Minibinder variants against a Pseudomonas zinc-finger protein

The target is a transcription factor zinc-finger domain-containing protein from Pseudomonas, possibly just one domain of it.

Target sequence: MACLICGATAIELLSAGHFVEMDCPECGYYGIPKELVDEISIREQKLHVERTRAYLAMRAENKQSPWITPVDINIHQLFVITPV

Starting minibinder, 93 residues: SRQLAEALRIVREQLAKGRPRRAVEILFELYSPHGVAVLLVQVYELAKRRGDTRLVARMMDVIDAFSVVHDRYRDKERARRLGKRLGIPPHHQ

The site has two main patches. Binder helix 3 lies over target P70 and V71, flanked by E35, L36, E39 and N74. Helix 4 crosses the target's aromatic F19 and W67, bordered by charged E21 and R59. All structures and binding outcomes here come from prediction rather than measurement. Each mutant is made from, and compared with, the baseline, meaning the best design so far.

We begin with H34T+A37I+V41M. All three original residues touch target P70; H34 also hydrogen-bonds to target E39, and V41 meets target V71 and N74. Predicted binding worsens sharply. No reliable complex emerges, so the cause is uncertain, though branched isoleucine may crowd the proline.

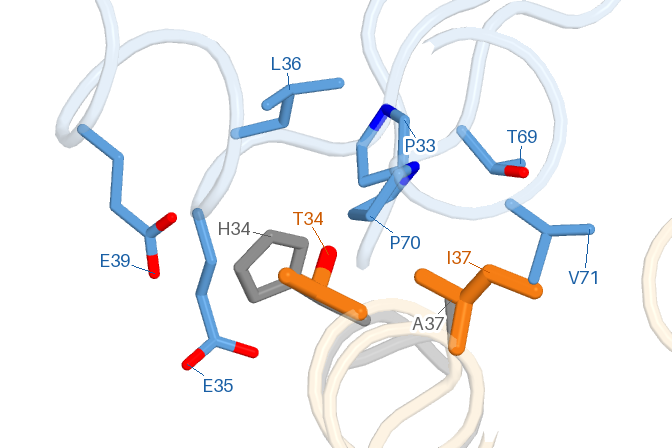
H34T and A37I overlaid on the baseline pose near target E39 and P70, with old side chains gray, new ones orange and target residues blue. The close-ups each come from a single predicted structure, whose polar contacts are dashed; the text goes by what most predictions agree on, which may be fewer bonds.

I63M+H70Q+D75Y alters helix 4, where I63 rests on target V71, H70 lies against target F19, W67 and T69, and D75 has no steady partner. With these installed, the binder is predicted to be far inferior and cannot be placed confidently. Losing the histidine ring between aromatic neighbors is one plausible cause.

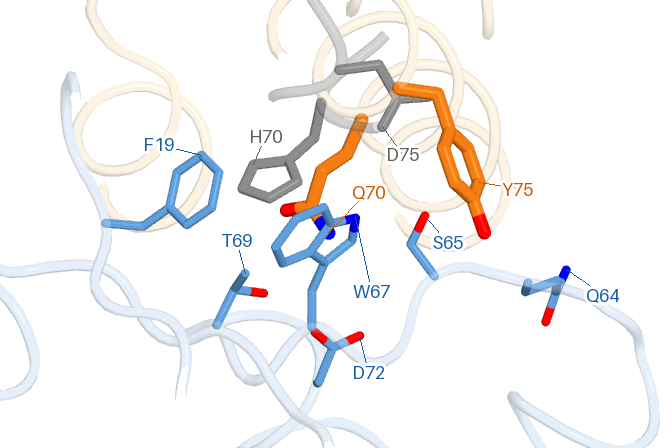
H70Q and D75Y beside target F19, S65, W67 and T69.

R74L replaces an arginine that lies across target F19 and W67 and forms a salt bridge with E21. This mutant is expected to bind more loosely, and its pose is uncertain. Leucine may lose the charge pairing without having the reach to cover the rings.

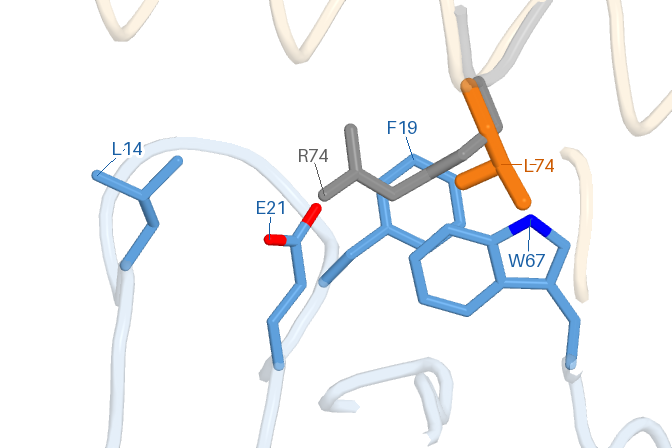
R74L with target F19, E21 and W67.

V41Y+R74Y+R85F changes that arginine, the valine over target P70 and V71, and R85, which grazes target L14. Together they give a severely compromised predicted affinity, with no dependable pose. The rings may be too bulky, though none can be blamed individually.

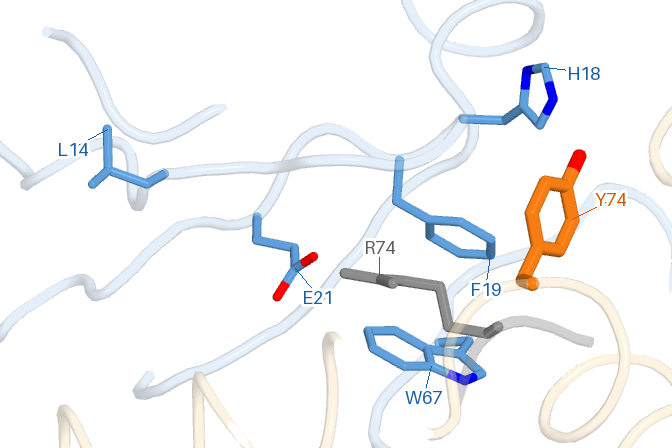
R74Y near target H18, F19, E21 and W67.

H34R+S67E+R74Y replaces the polar partners of target E39, R59 and E21, respectively. Computed affinity goes well down. Glutamate might seem a natural match for target R59, but there is no trustworthy complex in which to judge it.

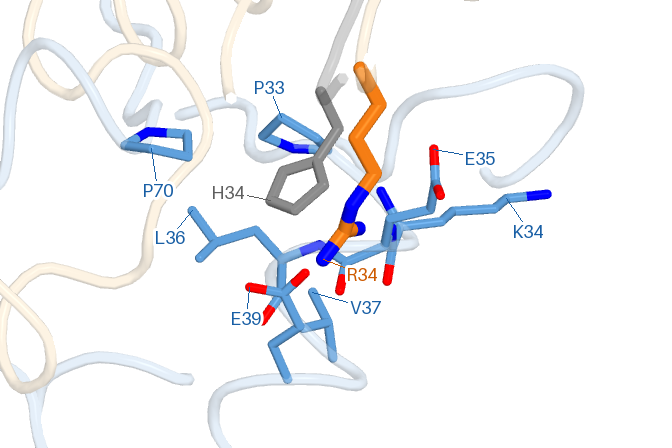
H34R on the baseline pose, near target E35, L36 and E39.

H34R+R74V+D75N again replaces the partners of target E39 and E21, along with the unengaged binder D75. Modelled binding worsens greatly, and no clear pose forms. Short valine probably covers the target's aromatics poorly, and an arginine near its acidic helix evidently does not rescue the combination.

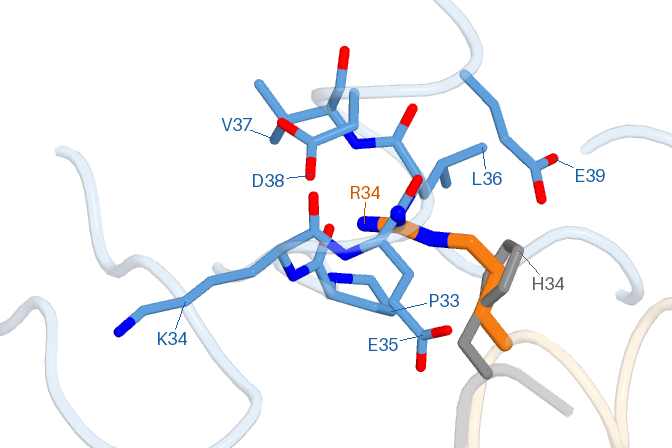
H34R superposed on the baseline beside target E35, D38 and E39.

V38E+D71M+R74V changes V38, which touches target P70, and the residues forming salt bridges to target R59 and E21. So altered, the binder is predicted to be much poorer, without a settled placement. Burying a carboxylate against proline and removing the ion pairs could both contribute.

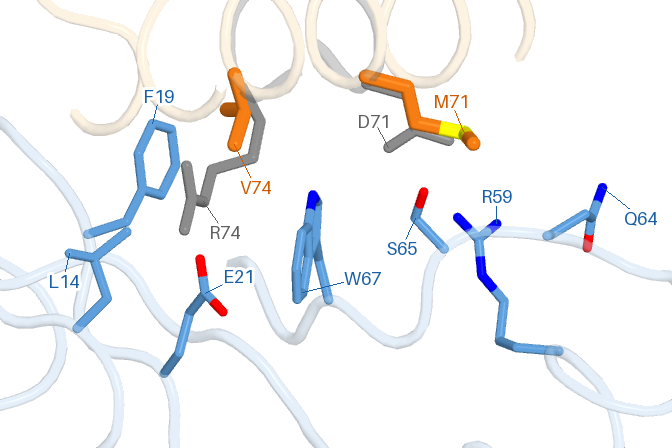
R74V and D71M on the baseline pose, with target F19, E21, R59 and W67.

E77V replaces a glutamate that touches target G17 and F19 and hydrogen-bonds to both the backbone and side chain of H18. The mutant is expected to bind far more loosely. Its pose is unresolved, but valine's side chain cannot make those bonds, which likely steady the target loop in this baseline.

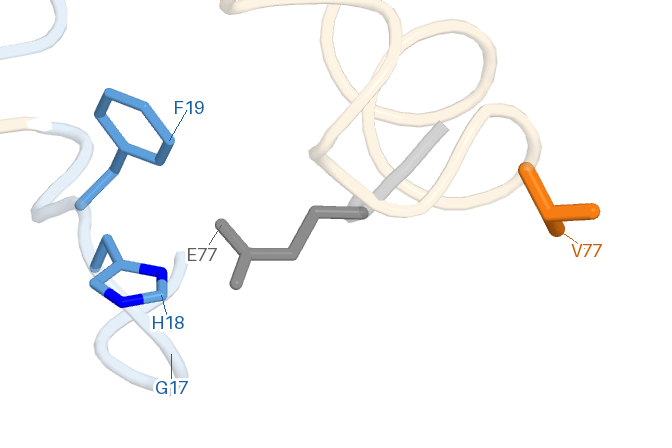
E77V overlaid on the baseline at target G17, H18 and F19.

A37S adds a hydroxyl to the alanine sitting on target P70. Introduced alone, it gives a greatly improved predicted affinity and becomes the baseline. Serine keeps the proline contact and hydrogen-bonds to target T69 and the backbone of V71, while binder Y44 and I63 gain contact with target I75. It seems small enough to fit while satisfying polar groups that alanine cannot.

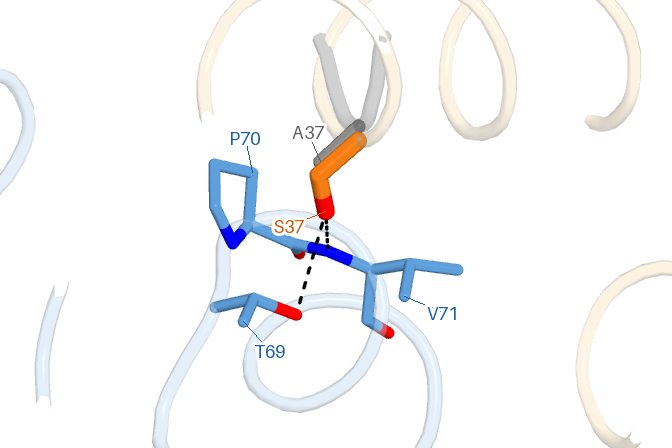
A37S with target T69, P70 and V71.

On that background comes V41L+E45L+M60S. V41 contacts target P70, V71 and N74, E45 hydrogen-bonds to that asparagine, and M60 brushes target I75. Computed affinity falls steeply. L41 loses the proline, L45 only skims the asparagine, S60 has no steady partner, and binder Y44 leaves target I75. These losses probably add up to loosen this end of the interface.

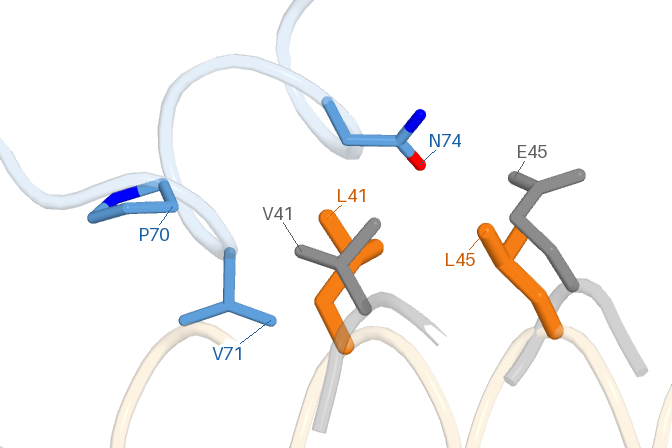
V41L and E45L beside target P70, V71 and N74.

H34Y+R74M+R81I replaces the histidine bonded to target E39, the arginine paired with target E21, and an arginine touching target A16 and G17. Predicted binding improves, and all three join A37S in the baseline. Y34 lies against target P33, E35, L36 and P70, M74 covers target F19 and W67, and I81 meets target L14, A16 and F19. Binder D71 regains its salt bridge to target R59 and binder D75 bonds to target S65 and W67, although binder S32 and P33 lose contacts. Better nonpolar packing plausibly outweighs the lost polar bonds, but the credit belongs to the set.

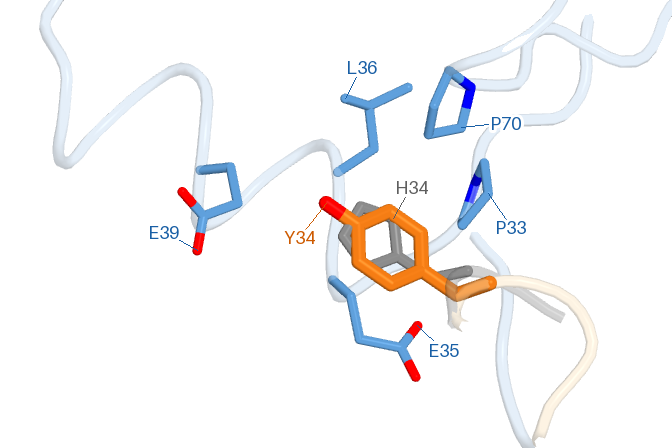
H34Y among target P33, E35, L36, E39 and P70.

S37F+F66W+R78K changes the hydrogen-bonding serine, the phenylalanine on target T69 and V71, and an arginine that touches target F19 and pairs with E21. With these in place, the binder is predicted to be far inferior, lacking a reliable pose. I suspect phenylalanine overfills the serine's space, though the other mutations may matter too.

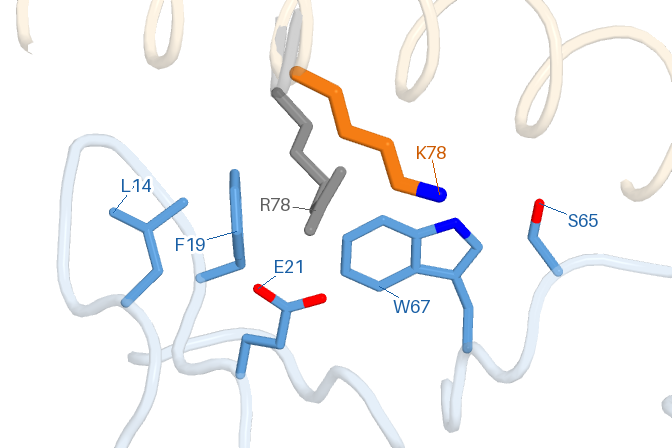
R78K on the baseline pose near target L14, F19 and E21.

D75I replaces the aspartate bonded to target S65 and W67. This mutant is expected to bind about as well as the baseline and is not kept. Isoleucine finds no steady partner, but binder D71 picks up the backbone of target S65, perhaps compensating.

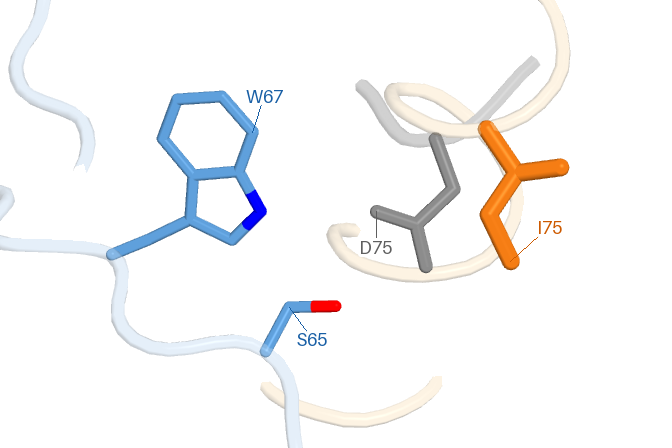
D75I with target S65 and W67.

Y34F+F66L+R85K removes the hydroxyl from the ring beside target L36, shrinks the residue on target T69 and V71, and changes the arginine grazing target L14. The resulting predicted affinity is badly compromised, with no convincing complex. Lost aromatic packing at binder position 66 is a candidate; the baseline contacts show no particular role for the tyrosine hydroxyl.

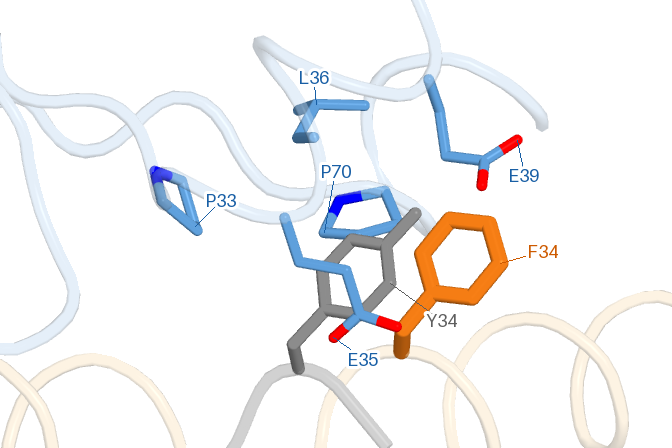
Y34F near target P33, E35, L36 and P70.

S67W+M74D+D75L replaces the serine bonded to target R59, the methionine over target F19 and W67, and the aspartate bonded to target S65 and W67. Computed affinity drops a long way, and the pose becomes uncertain. A carboxylate against aromatic rings and a bulky tryptophan in place of serine both look unfavorable.

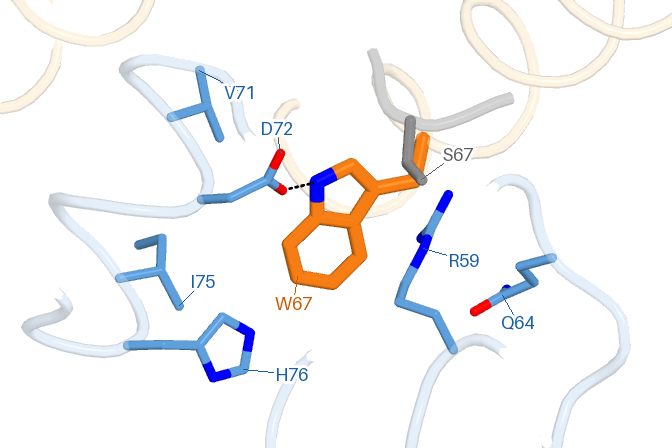
S67W amid target R59, V71, D72 and I75.

V41Q puts an amide where valine contacts target P70, V71 and N74. Predicted binding roughly holds, and valine stays. Glutamine keeps the same partners, which may explain the tolerance. Elsewhere, gains at target S65 and I75 accompany lost contacts from binder F66 to target T69 and binder D75 to target W67.

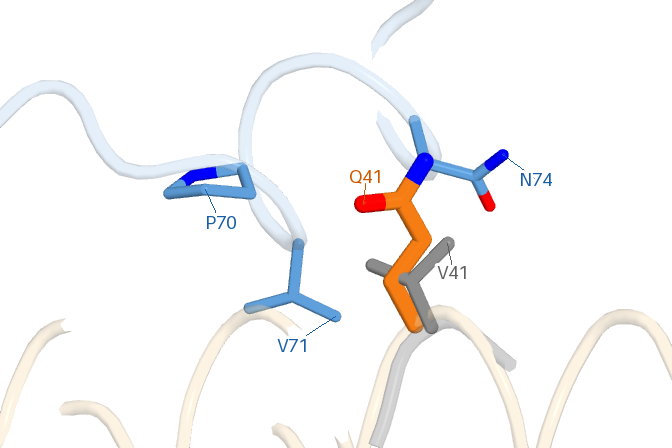
V41Q against target P70, V71 and N74.

The best design of the series is H34Y+A37S+R74M+R81I, predicted to bind far better than the start, with a confidently modelled interface.

Final sequence: SRQLAEALRIVREQLAKGRPRRAVEILFELYSPYGVSVLLVQVYELAKRRGDTRLVARMMDVIDAFSVVHDRYMDKERARILGKRLGIPPHHQ

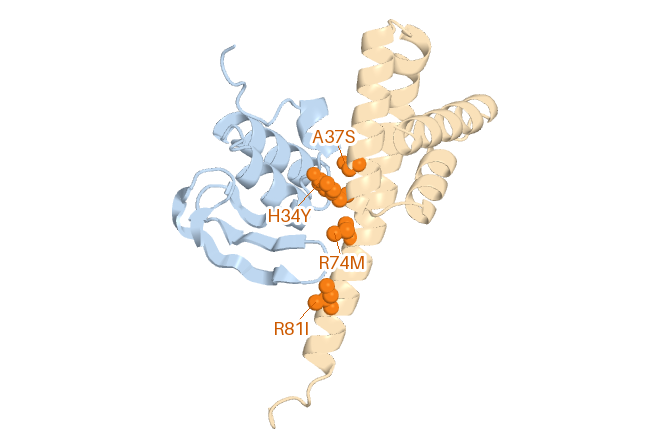
The final complex, with the target pale blue, the binder pale orange and side chains that differ from the start as orange spheres.

On helix 3, the predictions favor a close fit around target T69, P70 and V71. The clearest preference is a small hydrogen-bonding serine at binder position 37, supported by Y34, V38 and a residue at 41 that keeps the proline contact, either valine or glutamine. On helix 4, they favor binder F66, H70, M74 and I81 covering the surface from target V71 through W67 and F19 to L14, edged by salt bridges from binder D71 and R78 to target R59 and E21. Binder position 75 tolerates aspartate or isoleucine.

They disfavor leucine at binder position 74 and valine at 77, at least in the starting background. Bulk at 37 or 67, acidic residues at 38 or 74, and loss of the rings at 66 or 70 also look best avoided, though those warnings rest on mutations tested only in combination.